Designing a minibinder for the ribonuclease P protein

A tyrosine on one helix of the target lay against both helices of the starting binder, on a surface also rich in arginine and lysine. That target was the protein component of ribonuclease P from a Bacillota bacterium, and the binder was a 68-residue miniprotein. Every structure and binding effect described here was computed, and none was measured.

Target sequence: MRKEERLTKRADFSAVYQNGKSLADRYLVLYYFPRPIEGVKVGISVSRKVAGSVGRNRLKRLVREAWRAQSHRVISGYHLIVIVRVAGRNATYAQIVRSLEKLTKKAGLFCNESIIS

Starting binder: NPSSLSYDEIIEIADAIVSEIIKGIVKKMLEEEEEEESEEEDEKFPQRIVDKEDDLWEIVEKILEENQ

Predicted starting complex, target first:
Amino acid sequence: MRKEERLTKRADFSAVYQNGKSLADRYLVLYYFPRPIEGVKVGISVSRKVAGSVGRNRLKRLVREAWRAQSHRVISGYHLIVIVRVAGRNATYAQIVRSLEKLTKKAGLFCNESIIS
Amino acid sequence: NPSSLSYDEIIEIADAIVSEIIKGIVKKMLEEEEEEESEEEDEKFPQRIVDKEDDLWEIVEKILEENQ
Repeated sequence: MRKEERLTKRADFSAVYQNGKSLADRYLVLYYFPRPIEGVKVGISVSRKVAGSVGRNRLKRLVREAWRAQSHRVISGYHLIVIVRVAGRNATYAQIVRSLEKLTKKAGLFCNESIIS
Repeated sequence: NPSSLSYDEIIEIADAIVSEIIKGIVKKMLEEEEEEESEEEDEKFPQRIVDKEDDLWEIVEKILEENQ
């Protein structure tokens, strides 16, 4: 995931938590908040209870790869926060991909694909 | 069956509650902590929030286990 696609600022995280909406399933929580930007910025968080430092970084890379697989289909103008739940500690790449797609779809963030299907 | 909820429905309700609580926690963190705009604090801030989020989900999971 490119540097400009990452949500990093305290103010941006706080705005998403305070003003955004959330959806969750077994593996992930997705917060989303519309912003006057081009593209999408994504923050990925894993609590210290889920894994140690190495394990958290591995899970973040897994989510980044899952995001890259769908990012071309996502509408512009959002800040997102993706959280890996404890149950996601041992999730496979395929499970994370399906979870992230389901939540992104439920949030209404995919462009055009639901209309054509 | 109107008296039973699926796992997905329970998680949906729990998430609505957790996110409202987290909203309040974040507001309080911003009001009570020193305003630090350094890049170091920017990286620590998301970690502090997600740890609190997971504390709430742990409570949800315990409630779910007790009602199984």

The tyrosine was the target's Tyr17, touched by the binder's Ile22, Val26 and Ile49. The binder's first helix also crossed the target's Ser22 to Ala24 strand, while its second ran past the Val46 to Lys49 loop. Each design changed the binder and was compared with its parent, the best design up to that point.

The first design tried D51R, and predicted binding dropped steeply. Asp51, on the binder's second helix, had formed a salt bridge with the target's Arg48 and a hydrogen bond to its backbone. Arginine lost both and only grazed the target's Ser47. A positive side chain probably suited this basic loop poorly, and the parent stayed.

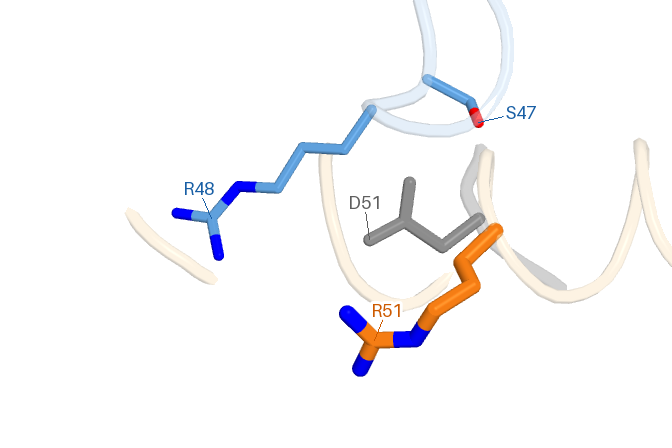
D51R beside the target's Ser47 and Arg48, with the old side chain in gray, the new one in orange and target residues in blue. The close-ups each come from a single predicted structure, whose polar contacts are dashed; a bond that most other predictions lack is treated as absent in the text.

Here S19V, on the first helix, lowered modelled binding. Serine had rested against the target's Tyr31. Valine kept that contact and added the target's Ser22, while the binder's Lys23 gained a backbone hydrogen bond to the target's Gln18. These gains did not explain the loss, though a branched side chain may have fitted less comfortably than serine.

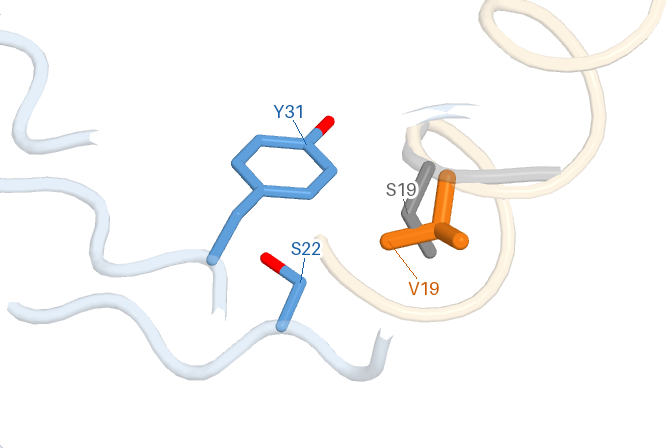
S19V with the target's Ser22 and Tyr31.

Against the parent, S19N/W57Q likely lost heavily on binding. The binder could no longer be placed reliably. Trp57, on the second helix, had covered the target's Ala24, Val29 and Arg85, a broad patch that a smaller, polar glutamine would struggle to fill. Position 19 changed too, however, so the blame could not be assigned.

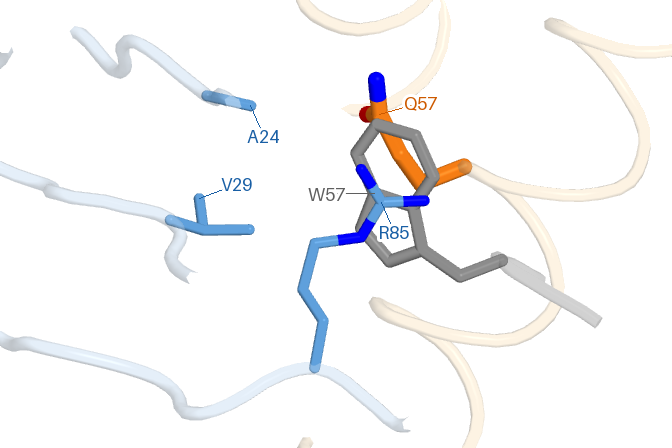
W57Q with the target's Ala24, Val29 and Arg85.

With V50L, predicted binding fell. Leucine touched the same target residues as valine: Ser45, Val46, Ser47 and Ile83. Nearby, though, the binder's Gln47 and Asp51 lost their hydrogen bonds to the target's backbone, and its Asp54 lost some contact with Ser47. The longer side chain may have nudged the second helix away from the loop.

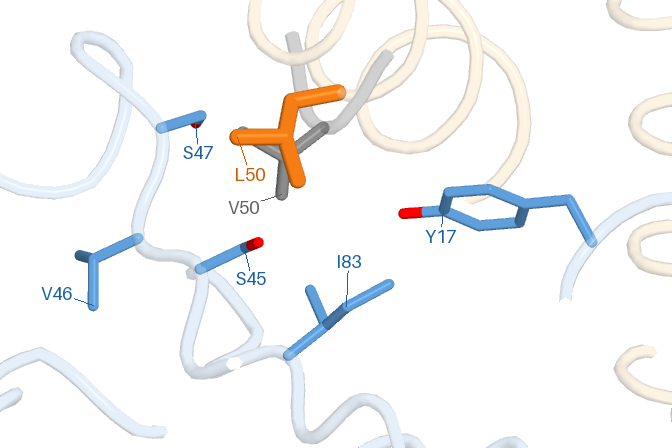
V50L among the target's Tyr17, Ser45, Val46, Ser47 and Ile83.

Here I49Y sharply lowered computed binding. Ile49 had sat on the second helix against the target's Tyr17, and with tyrosine in its place no dependable bound arrangement emerged. There were no new contacts to interpret, but a large ring with a polar tip plausibly fitted badly where a compact hydrocarbon had been.

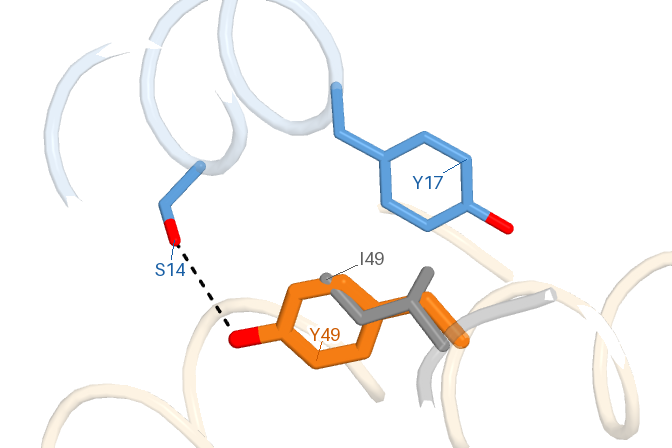
I49Y with the target's Ser14 and Tyr17.

Compared with the parent, Q47V/E53A likely lost by a wide margin, leaving the binder's placement uncertain. Gln47 had hydrogen bonded to the backbone of the target's Val46, and Glu53 to the target's Tyr31. Neither valine nor alanine has a side chain that can form such bonds, although their separate costs remained unknown.

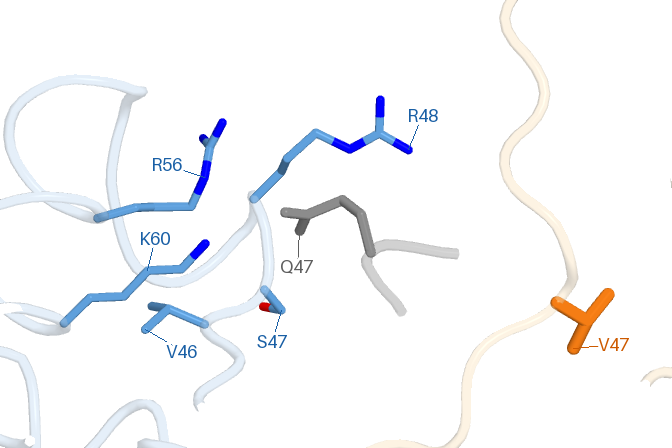
Q47V laid onto the earlier design's pose, with the target's Val46, Ser47, Arg48, Arg56 and Lys60.

The next design tried I22F/D54I, and modelled binding plunged. Phe22 still met the target's Tyr17. Ile54 touched the target's Ser47 and Val50 but gave up aspartate's hydrogen bond to Ser47. Farther off, the binder's Asp15 lost its bond to the backbone of the target's Leu23. Extra bulk on the first helix, lost polarity on the second, or both could have been responsible.

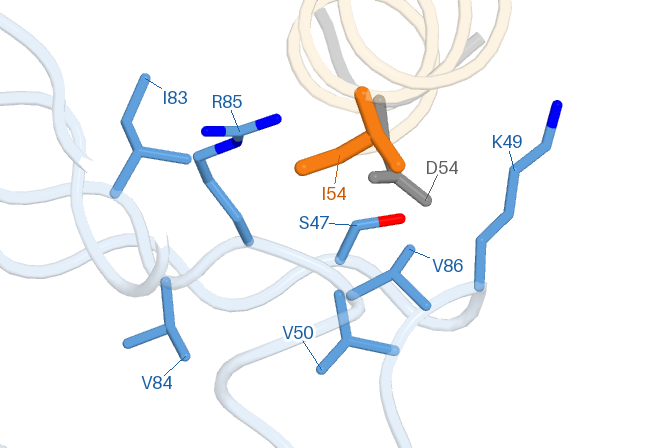
D54I with the target's Ser47, Lys49, Val50, Ile83, Val84, Arg85 and Val86.

Here D15N/P46M raised predicted binding. Asn15 kept aspartate's hydrogen bond to the target's Ser22 and bonded to that residue's backbone instead of Leu23's. An amide can donate as well as accept hydrogen bonds, which may have suited this strand. On the second helix, Met46 kept proline's contact with the target's Phe13 and reached Thr8 too. Neither change was tested alone, and the pair went forward as the new parent.

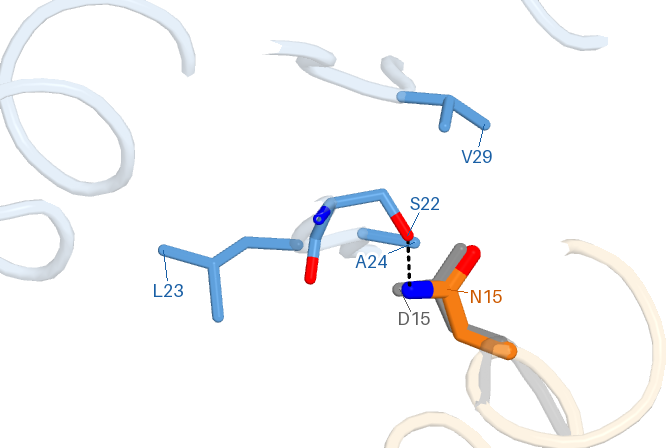
D15N with the target's Ser22, Leu23, Ala24 and Val29.

Against this parent, L30N/Q47E likely tied on binding. Leu30 had leaned on the target's Ser14, whereas Asn30 hydrogen bonded to both Ser14 and Arg10. Glu47 held no lasting contact, giving up glutamine's bond to the target's Val46, and the binder's Asp42 lost its salt bridge to Arg10. Gains and losses may have cancelled, and the pair was not kept.

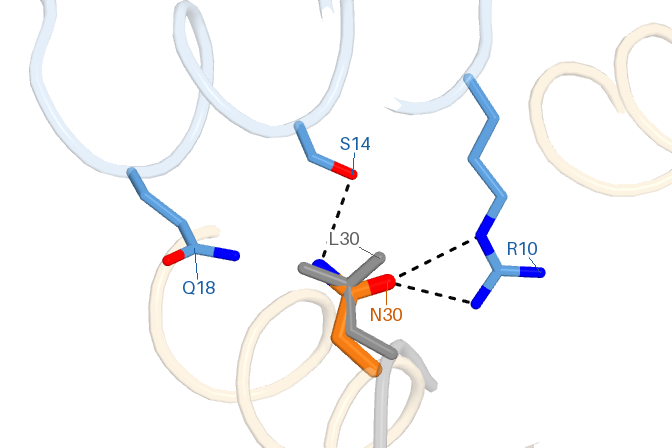
L30N with the target's Arg10, Ser14 and Gln18.

With I11V, binding held steady in the model. Isoleucine, on the first helix, had touched the target's Ala24, and valine touched both Ala24 and Asp25. Either branched hydrocarbon seemed adequate there, and Ile11 stayed.

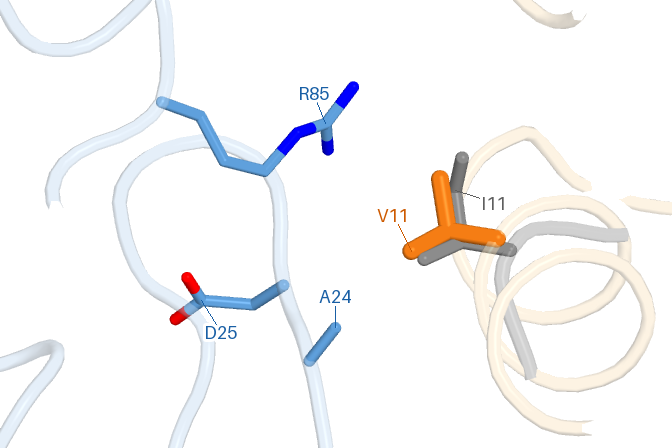
I11V with the target's Ala24, Asp25 and Arg85.

Here N15L lowered expected binding. Leucine lay along the target's Ser22, Leu23 and Ala24 but could not make asparagine's hydrogen bonds to Ser22. The binder's Ser19 also slipped off the target's Tyr31, and its Val26 off Gln18. Since the sizes are similar, the result suggested that this position needed a hydrogen bonding group more than a greasy one.

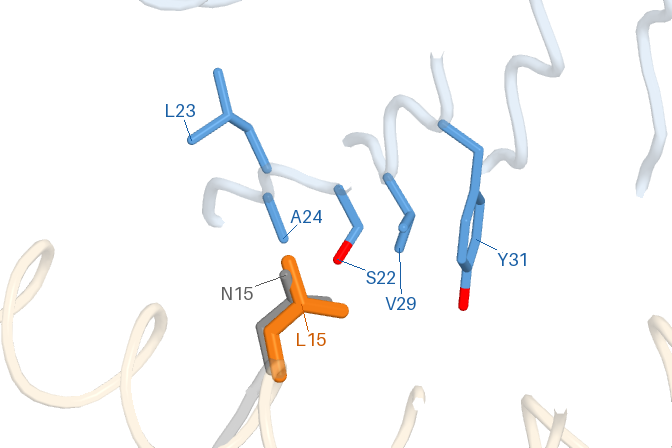
N15L with the target's Ser22, Leu23, Ala24, Val29 and Tyr31.

Set against the parent, F45W likely tied on binding. Phenylalanine, on the second helix, had rested on the target's Arg10, and tryptophan extended that contact to Ser14. Either ring could apparently lie along the arginine, so Phe45 remained.

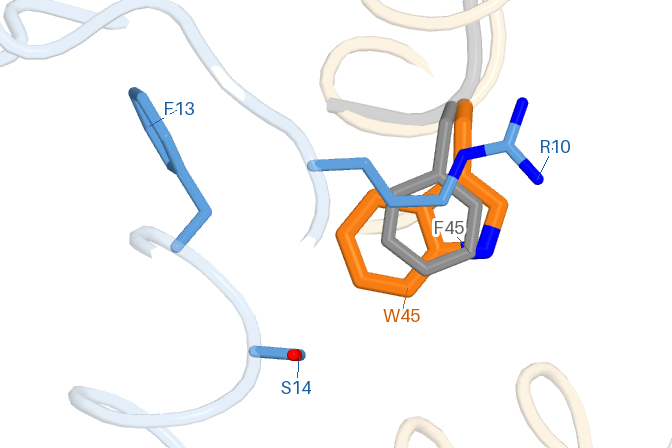
F45W with the target's Arg10, Phe13 and Ser14.

Another design tried E53H, and predicted binding rose. Histidine preserved glutamate's hydrogen bond to the target's Tyr31 and its contacts with Tyr31 and Ile83, while adding Val29. A flat ring able to hydrogen bond probably suited these largely nonpolar strand residues better than a carboxylate did. This design became the parent.

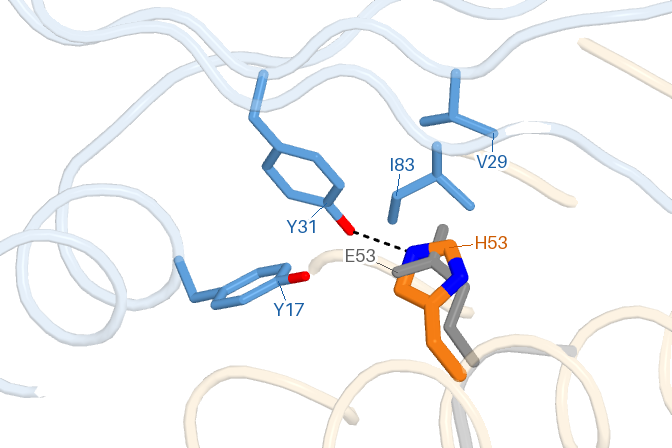
E53H with the target's Tyr17, Val29, Tyr31 and Ile83.

Here E33L kept computed binding steady. Glu33, in the loop between the binder's helices, had formed a salt bridge with the target's Arg10, and leucine simply lay against that arginine. The bridge seemed dispensable, perhaps because it was exposed to water, but the change was not adopted.

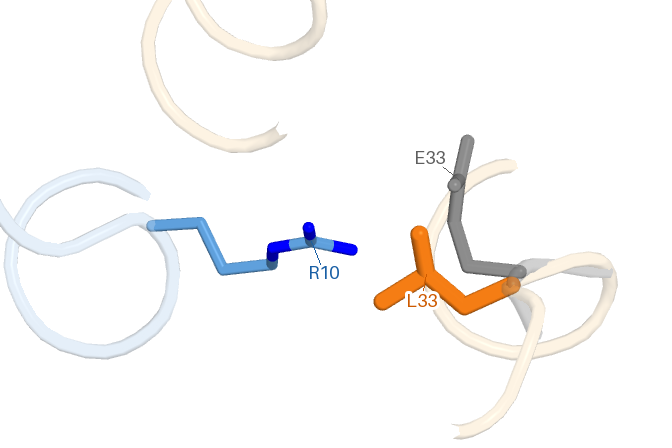
E33L next to the target's Arg10.

Against the parent, E41I/I49E likely lost badly on binding, and no trustworthy placement was found. Glu41, on the second helix, had only brushed the target's Arg10, whereas Ile49 had sat against Tyr17. Putting a charge at that nonpolar contact was the more plausible culprit, given the earlier loss with I49Y, but the pair did not prove it.

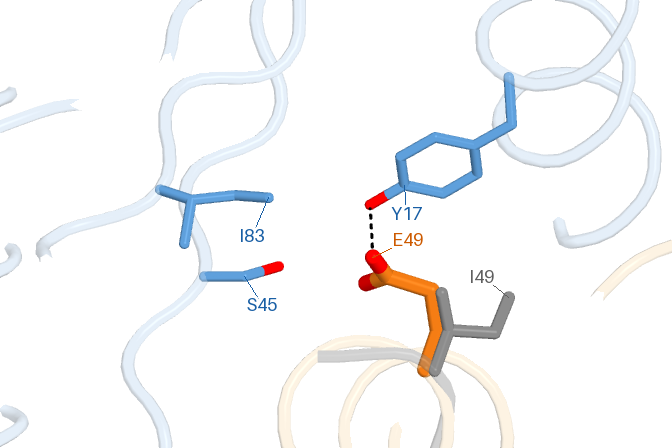
I49E with the target's Tyr17, Ser45 and Ile83.

With E34G/M46I, modelled binding stayed level. The loop residue Glu34 had made no persistent contact, and glycine only skimmed the target's Arg10. Ile46 retained methionine's contacts with the target's Arg10 and Phe13 but lost Thr8, while the binder's Asp42 picked up the target's Lys9. Reaching Thr8 therefore seemed optional, and the parent stood.

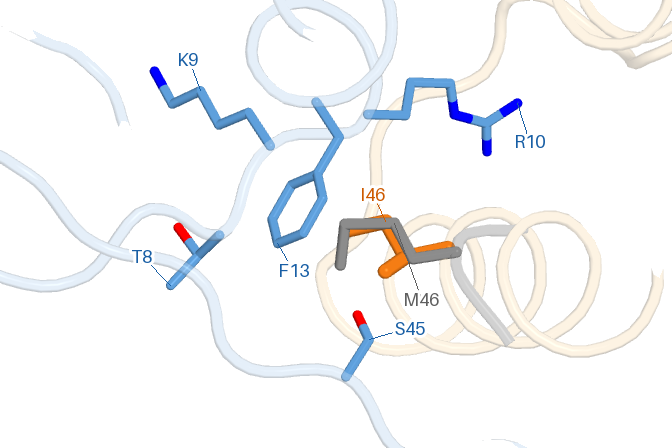
M46I with the target's Thr8, Lys9, Arg10, Phe13 and Ser45.

The best design overall carried D15N/P46M/E53H. It was predicted to bind far better than the starting binder, with a confidently modelled interface.

Final binder: NPSSLSYDEIIEIANAIVSEIIKGIVKKMLEEEEEEESEEEDEKFMQRIVDKHDDLWEIVEKILEENQ

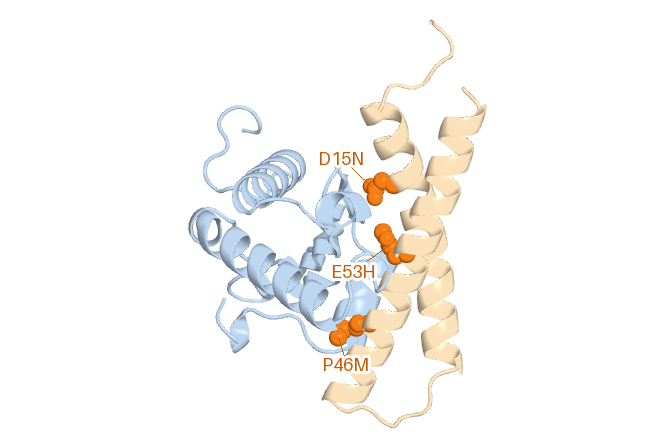
The whole final complex, with the target in pale blue, the binder in pale orange and side chains that differ from the start as orange spheres.

For this target, the predictions favored compact hydrocarbons at the center of the interface: the binder's Ile49 against the target's Tyr17, and its Val50 against Ser45 to Ser47 and Ile83. Along the target's strands, they favored a small serine at binder position 19, asparagine at 15 to hydrogen bond with Ser22, and histidine at 53 to bond with Tyr31 while covering Val29 and Ile83. Facing the target's basic loop, they favored an acid at binder position 51. The binder's Ile22, Asp54 and Trp57 also looked worth keeping, though each was changed only as part of a pair.

The predictions left more freedom at binder position 11 and around the target's Arg10 and Phe13, where either aromatic tried served at binder position 45 and either methionine or isoleucine at 46. They argued against a positive charge facing the target's Arg48, extra bulk at binder positions 19, 49 and 50, and trading the hydrogen bonds at position 15 for nonpolar contact.